Side-chain replacements in an antibody Fv designed against probable small nuclear ribonucleoprotein G

The target is probable small nuclear ribonucleoprotein G, whose residues carry no prefix: MSKAHPPEVKKYMDKRMMLKLNGGRAVTGILRGFDPFMNVVLDDTVEECKDNTKNNIGMVVIRGNSIVMVEALDRV

The starting Fv, numbered sequentially along its heavy (H:) and light (L:) chains, is: VH: QVQLVQSGAEVKKPGASVKVSCKASGYDLAFAFTHWVRQAPGQGLEWMGYILSLFNIIKYNEKFRGKATMTSDTSASTAYMELSSLRSDDTAVYYCARNSDLRRYMGYWGQGTTVTVSS VL: DIVMTQSPSTLSASVGDRVTITCKASQDISSNLAWYQQKPGKAPKLLISDASTLESGVPSRFSGSGSGTEFTLTISSLQPDDFATYFCQQYYNNSYTFGQGTKLEIK

The predicted pose of the binder on its target:
Amino acid sequence: MSKAHPPEVKKYMDKRMMLKLNGGRAVTGILRGFDPFMNVVLDDTVEECKDNTKNNIGMVVIRGNSIVMVEALDRV
Amino acid sequence: QVQLVQSGAEVKKPGASVKVSCKASGYDLAFAFTHWVRQAPGQGLEWMGYILSLFNIIKYNEKFRGKATMTSDTSASTAYMELSSLRSDDTAVYYCARNSDLRRYMGYWGQGTTVTVSS
Amino acid sequence: DIVMTQSPSTLSASVGDRVTITCKASQDISSNLAWYQQKPGKAPKLLISDASTLESGVPSRFSGSGSGTEFTLTISSLQPDDFATYFCQQYYNNSYTFGQGTKLEIK
Repeated sequence: MSKAHPPEVKKYMDKRMMLKLNGGRAVTGILRGFDPFMNVVLDDTVEECKDNTKNNIGMVVIRGNSIVMVEALDRV
Repeated sequence: QVQLVQSGAEVKKPGASVKVSCKASGYDLAFAFTHWVRQAPGQGLEWMGYILSLFNIIKYNEKFRGKATMTSDTSASTAYMELSSLRSDDTAVYYCARNSDLRRYMGYWGQGTTVTVSS
Repeated sequence: DIVMTQSPSTLSASVGDRVTITCKASQDISSNLAWYQQKPGKAPKLLISDASTLESGVPSRFSGSGSGTEFTLTISSLQPDDFATYFCQQYYNNSYTFGQGTKLEIK
């Protein structure tokens, strides 16, 4: 899924997803919620920093307009 | 331009309840975690919980489960924290705070609400 | 719960001194640590996020370092405005704990 609508994302509730964000940021976390505008809540979230370090940032909200790409990682 | 303005000081008797408000401006309350933090006189900071109005996600510090109730009204841009069955050791300053960016560290704070419980 | 322990509890120093405050976590929290400054009667003010990131508008004499379980806040040349209480706070994986605070006093 490079860019998804909310109905396509619904089936991935409680699955680990990777989001590429504006500005080259990337986060990976478990999808806990979303809305029609692709605002999402991730849990157990890891941020991949530009220096290749990984930060555990817990539960976060991601604004839909910041999402460039979505990939489901669980049940591959 | 982000601002959190809390309701004024309260003096209460034991057994009463109090509802503290936190009015948010400069952002959409629904998309932020609003935290509540207490500070008893001469003491440190103690995290009480958060609410995210988007999807109605609420987490309490277990110490305050049953004591504190967190709600919000996004149309009024206001978060609330109600304390029930007040005791003298509930006397404290209560802060609301908002996360910064993707992280849940607290970049924006209300001015605090002093709740005094005395007989 | 992740326990955050600050040292020292109270620190006496003079204007111009270099001071260091330490915060220890009871488990590895990576870099999920913030530092706050609080003056009497005021709300805490965020100084440092992610262990070492200086917040906008915070003087460059403040710096943070550390990762894992040990973290430091350093003030390179103490100013009169810096006498306050300092708190660390962890935010690892949906958990939130403040250190007990370090009161920085005029010597």

All structures and outcomes here are computed rather than measured, with each replacement judged from a prediction of the complex.

What happens with H:F31D, which puts an acid where H:Phe31 lies against the target's Asn39 and Arg63? The result is a predicted loss, and the starting design remains the baseline. The mutant cannot be placed reliably on the target, so perhaps a charge near Arg63 is no substitute for the ring's nonpolar surface.

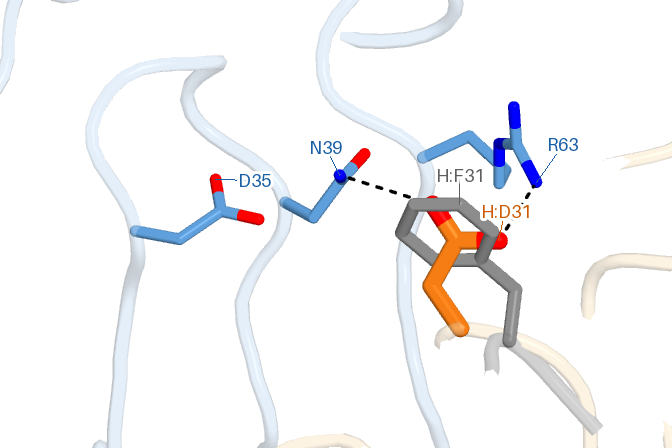
H:F31D is shown near Asp35, Asn39 and Arg63, with the old side chain gray, the new one orange and target residues blue. Each close-up shows one of several predicted models, with close polar atoms joined by dashes; the description keeps to bonds found in a majority of the models.

In the first light-chain loop, L:Asn32 only grazes Asn56, so what does L:N32L do? It brings a predicted gain and becomes the baseline. Leucine settles against Asn55, suggesting that a nonpolar side chain of similar size fits this spot more snugly.

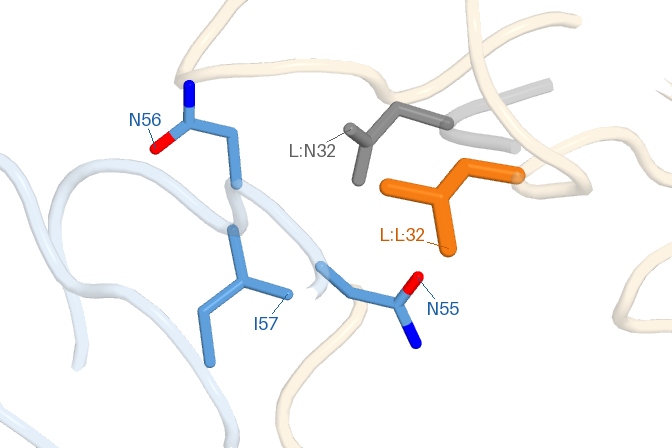
L:N32L is shown beside target Asn55, Asn56 and Ile57.

How does H:F31L fare together with H:L102M, given that H:Phe31 meets Asn39 and Arg63 while H:Leu102 meets Arg25 and Ile62? This is a predicted gain, and both are kept. H:Leu31 retains the ring's partners, while H:Met102 reaches Leu21, Val27, Glu47, Ile57 and Ile62. Flexible methionine plausibly suits that largely hydrophobic patch, though the credit cannot be divided between the replacements.

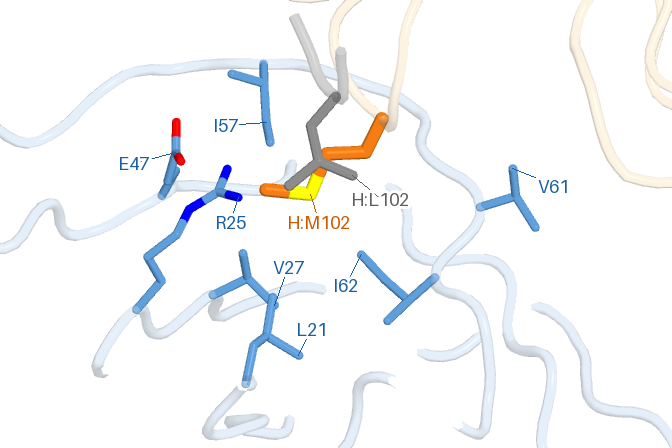
H:L102M is shown among target Leu21, Arg25, Val27, Glu47, Ile57 and Ile62.

L:Asn94, in the third light-chain loop, brushes Ile57, Gly58 and Met59. What comes of shortening it with L:N94S? A predicted loss follows. Serine has no lasting contact, H:Met102 leaves Val27 and Glu47, and L:Tyr92 loses a hydrogen bond to Asn56. The asparagine may help position the binder more than its light touch suggests.

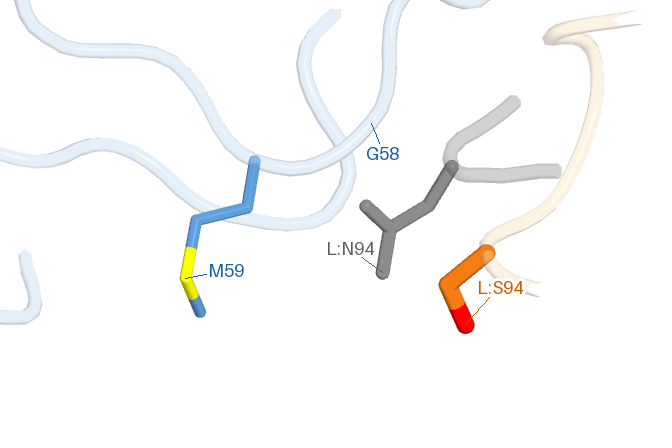
L:N94S is shown near target Gly58 and Met59.

And if L:N94W puts a much larger side chain beside that same stretch? The predicted loss is large. No dependable arrangement of the complex emerges, so crowding by the indole ring is only a guess.

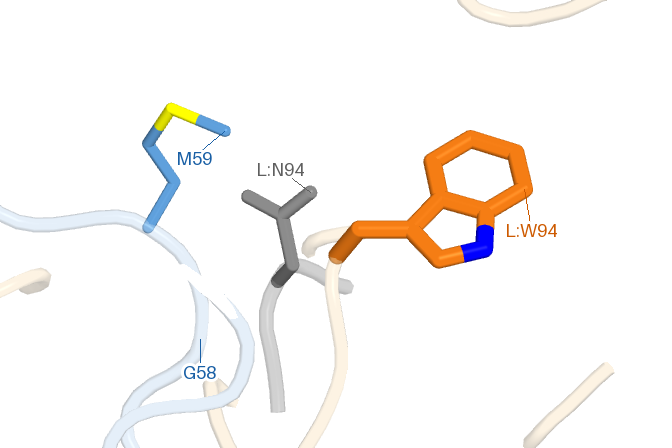
L:N94W is laid onto the baseline's pose beside target Gly58 and Met59.

What about H:M106F, at a residue with no regular target partner, combined with L:N94D, which turns the amide near Gly58 and Met59 into an acid? This mutant suffers a large predicted loss, and its placement is uncertain. The charge may be unwelcome, or phenylalanine may disturb the third heavy-chain loop; the pair cannot tell us which.

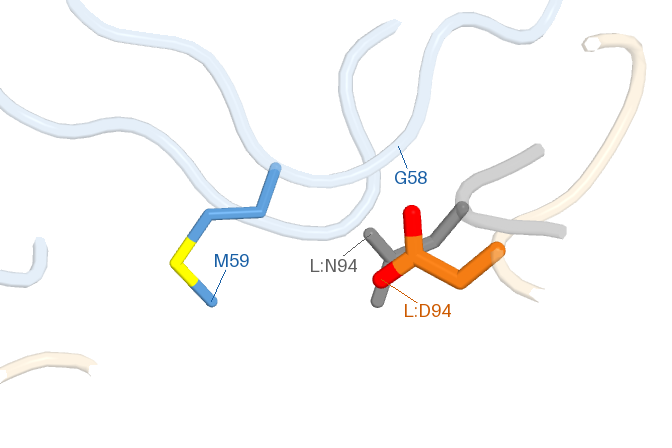
L:N94D is overlaid on the baseline's pose near target Gly58 and Met59.

How does branched, polar threonine compare with asparagine alongside Ile57 to Met59, in L:N94T? It gives a large predicted loss. Threonine makes no stable contact, L:Ser30 loses its hydrogen bond to Asn55, and L:Tyr92 lets go of Asn56. Polarity alone seems insufficient, which points to the shape and bonding pattern of the amide.

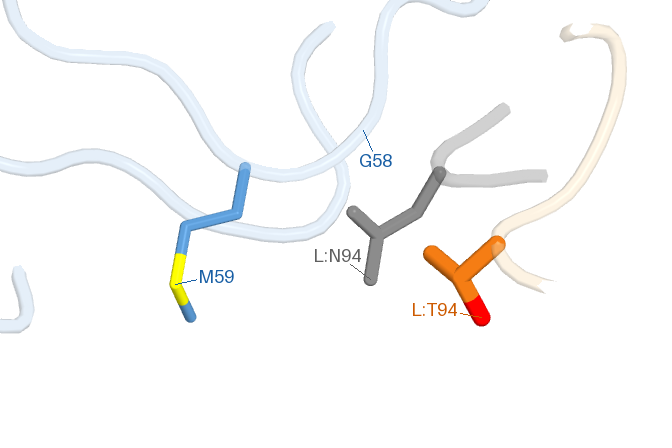
L:N94T is shown next to target Gly58 and Met59.

H:Arg103 forms a salt bridge with Glu47, and L:Ser30 hydrogen-bonds to Asn55. What if both become lysine, through H:R103K and L:S30K? The prediction is essentially unchanged, and the baseline stands. H:Lys103 does not hold the bridge, and L:Lys30 merely skims Lys54 and Asn55. A new contact between H:Leu52 and Val41 may compensate, or the two polar links may contribute little.

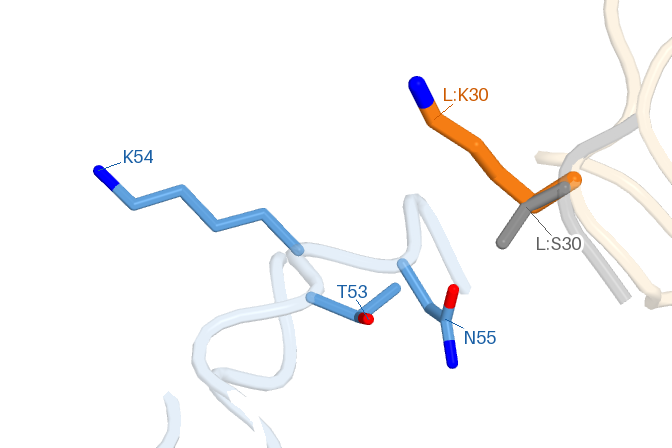
L:S30K is shown with target Thr53, Lys54 and Asn55.

L:Asn93 rests against Asn56 and shares a backbone hydrogen bond with it, while L:Asn94 lightly touches the next three target residues. Where do L:N93S and L:N94S together lead? They lead to a predicted loss. Neither serine holds the target, and although H:Arg104 picks up Gly58, H:Met102 parts from Val27 and Glu47, and L:Ser30 loses its bond to Asn55. Even a backbone bond may depend on side chains that shape the loop.

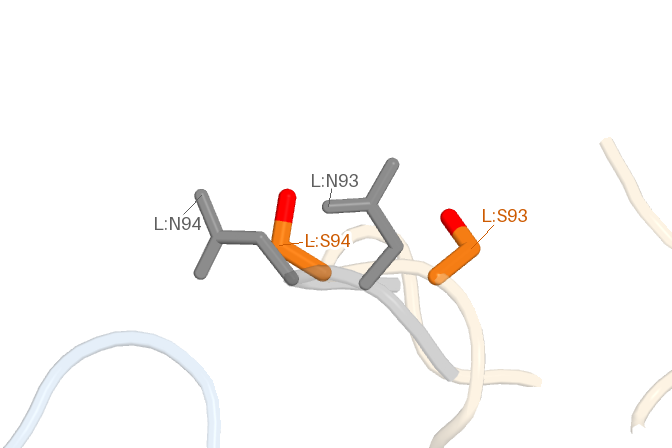
L:N93S and L:N94S are shown with the old binder laid onto the new pose.

Suppose H:M102F brings a ring to the patch methionine covers around Leu21, Ile57 and Ile62, with L:N94D beside Gly58 and Met59. What then? A large predicted loss results, with no trustworthy pose to inspect. Because L:N94D comes along, we cannot say whether the patch accepts phenylalanine.

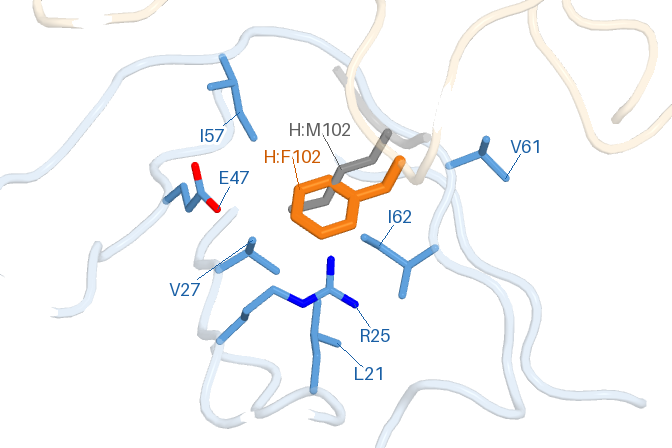
H:M102F is shown among target Leu21, Val27, Glu47, Ile57 and Ile62.

In the second heavy-chain loop, H:Phe55 lies across Gly33, Phe34 and Val41. What does one added hydroxyl do in H:F55Y? It produces a predicted loss. Tyrosine keeps Gly33 and Phe34 but gives up Val41, which H:Leu52 and H:Leu54 now touch. Farther away, L:Leu32 gains Ile57 and L:Asn93 stops resting against Asn56, so accommodating the hydroxyl may shift the whole binder.

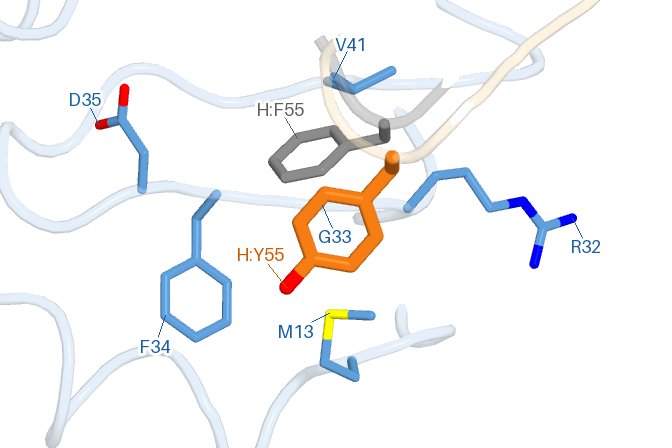
H:F55Y is shown near target Gly33, Phe34, Asp35 and Val41.

H:Leu31 contacts Asn39 and Arg63, whereas H:Asp101, originally paired with Arg25, has no consistent partner in this baseline. How do H:L31W and H:D101W turn out? The mutant shows a large predicted loss and finds no well-defined position on the target. Excess bulk at either site is a plausible cause, as is removal of the acid.

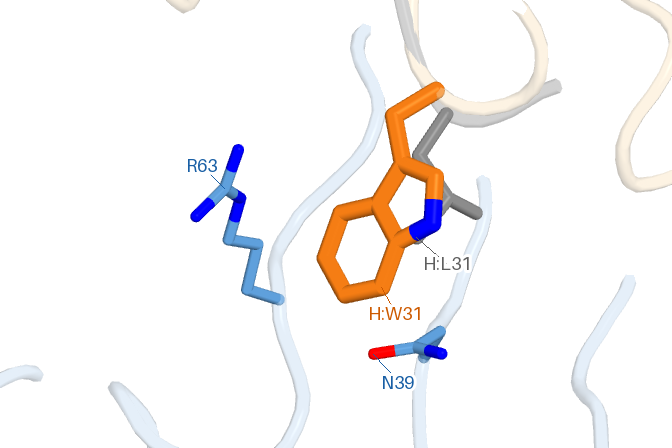
H:L31W is shown beside target Asn39 and Arg63.

What should we expect from H:I57M, where isoleucine touches Val41 and Met59, combined with H:D101T at the unpaired aspartate? The answer is a large predicted loss. Methionine keeps both partners, threonine has none, and only the contact of H:Met102 with Glu47 disappears. These contacts do not explain so large an effect.

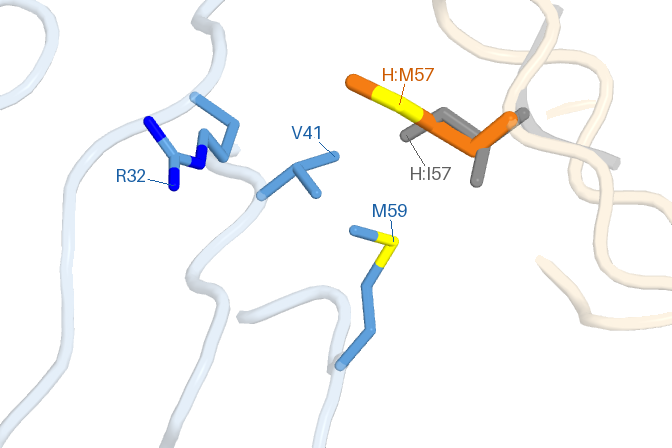
H:I57M is shown with target Arg32, Val41 and Met59.

Neither H:Asn99 nor L:Tyr96, each in its chain's third loop, stays in touch with the target. What follows from shrinking them with H:N99G and L:Y96L? A predicted gain follows, and both join the baseline. The new residues also lack lasting contacts, but hydrogen bonds appear elsewhere: a backbone bond from H:Leu31 to Arg63, one between the backbones of H:Asp101 and Val61, and one from L:Asn94 to Asp43. H:Met102 gives up Val27 and Glu47. One or both smaller residues may let the loops settle more favorably.

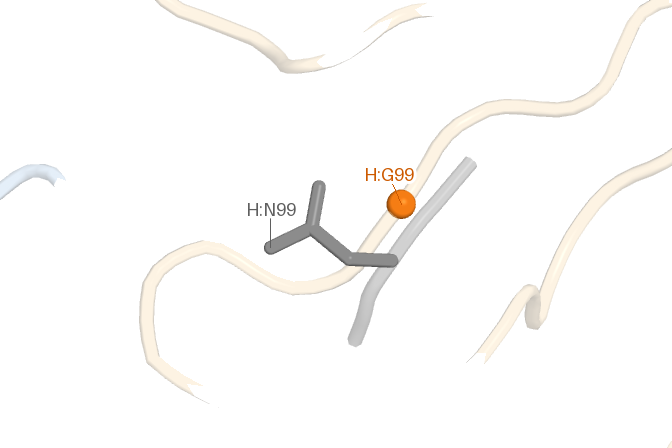
H:N99G is shown with no target residue near enough to draw.

L:Asn94 now hydrogen-bonds to Asp43 and the backbone of Met59, and sits against Gly58. What does L:N94D do on its own? It causes a large predicted loss. Aspartate puts a negative charge close to Asp43, and neighboring L:Asn93 loses its hold on Asn56. Since the shape hardly changes, repulsion and the missing hydrogen-bond donor are the likely reasons.

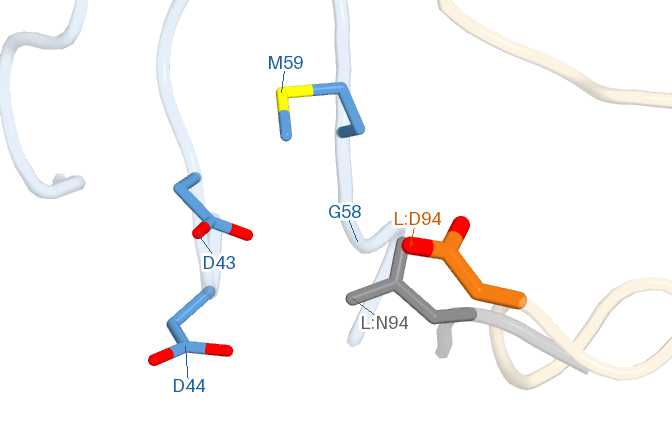
L:N94D is shown near target Asp43, Asp44, Gly58 and Met59.

H:Leu31 touches Asn39 and bonds to Arg63, while H:Phe55 covers Gly33, Phe34 and Val41. How does a mutant with H:L31I and H:F55R compare? It comes out about level in the prediction, so neither is kept. Isoleucine preserves the backbone bond and leans on Arg63 instead of Asn39. Arginine touches Gly33 and hydrogen-bonds to the backbone of Arg32, while H:Leu52 and H:Leu54 take over Val41. That bond, which tyrosine lacked, may offset losing the ring, though H:L31I could also contribute.

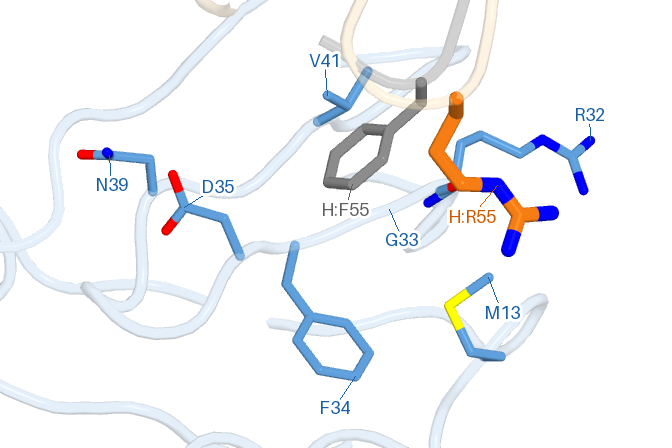
H:F55R is shown near target Arg32, Gly33, Phe34 and Val41.

The best design overall carries H:F31L, H:N99G, H:L102M, L:N32L and L:Y96L. It has a confidently modelled interface and a large predicted gain over the start, and its sequence is: VH: QVQLVQSGAEVKKPGASVKVSCKASGYDLALAFTHWVRQAPGQGLEWMGYILSLFNIIKYNEKFRGKATMTSDTSASTAYMELSSLRSDDTAVYYCARGSDMRRYMGYWGQGTTVTVSS VL: DIVMTQSPSTLSASVGDRVTITCKASQDISSLLAWYQQKPGKAPKLLISDASTLESGVPSRFSGSGSGTEFTLTISSLQPDDFATYFCQQYYNNSLTFGQGTKLEIK

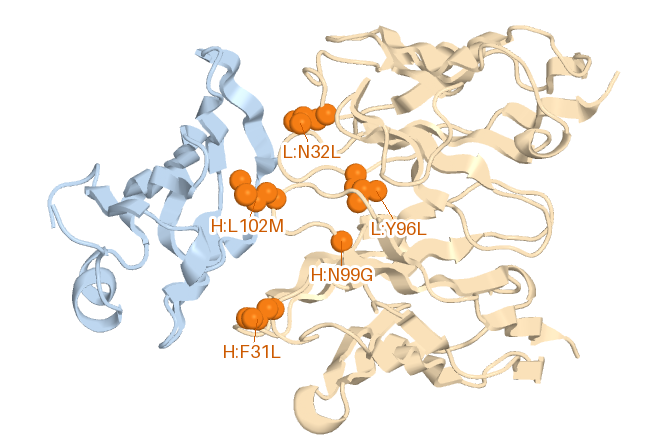
The whole final complex is shown with the target pale blue, the binder pale orange and the side chains that differ from the start as orange spheres.

What, then, does this target want from a binder? The predictions favor nonpolar side chains over its strands: H:Met102 against Leu21, Ile57, Val60 and Ile62, H:Phe33 across Met59 to Val61, H:Leu52 on Val61, and H:Phe55 and H:Ile57 around Val41. They also favor leucine at L:32 and accept a medium aliphatic residue at H:31, with the smaller pair H:Gly99 and L:Leu96 behind the contacts.

Among polar contacts, the clearest preference is for asparagine at L:94, which outdoes serine, threonine, tryptophan and aspartate. Beside it, L:Tyr92 and L:Asn93 hold Asn56. H:Arg104 bonds to the backbone of Ile57 and Met59, and H:Asp101 bonds to the backbone of Val61 and forms a salt bridge with Arg63, although H:Arg98 leaves a like charge near that arginine. The bridge from H:Arg103 to Glu47 appears more dispensable.

The predictions argue against an acid at H:31 or facing Asp43, and against tyrosine at H:55. They also suggest caution over tryptophan at H:31 and over replacing H:Asp101, though that evidence comes only from paired replacements.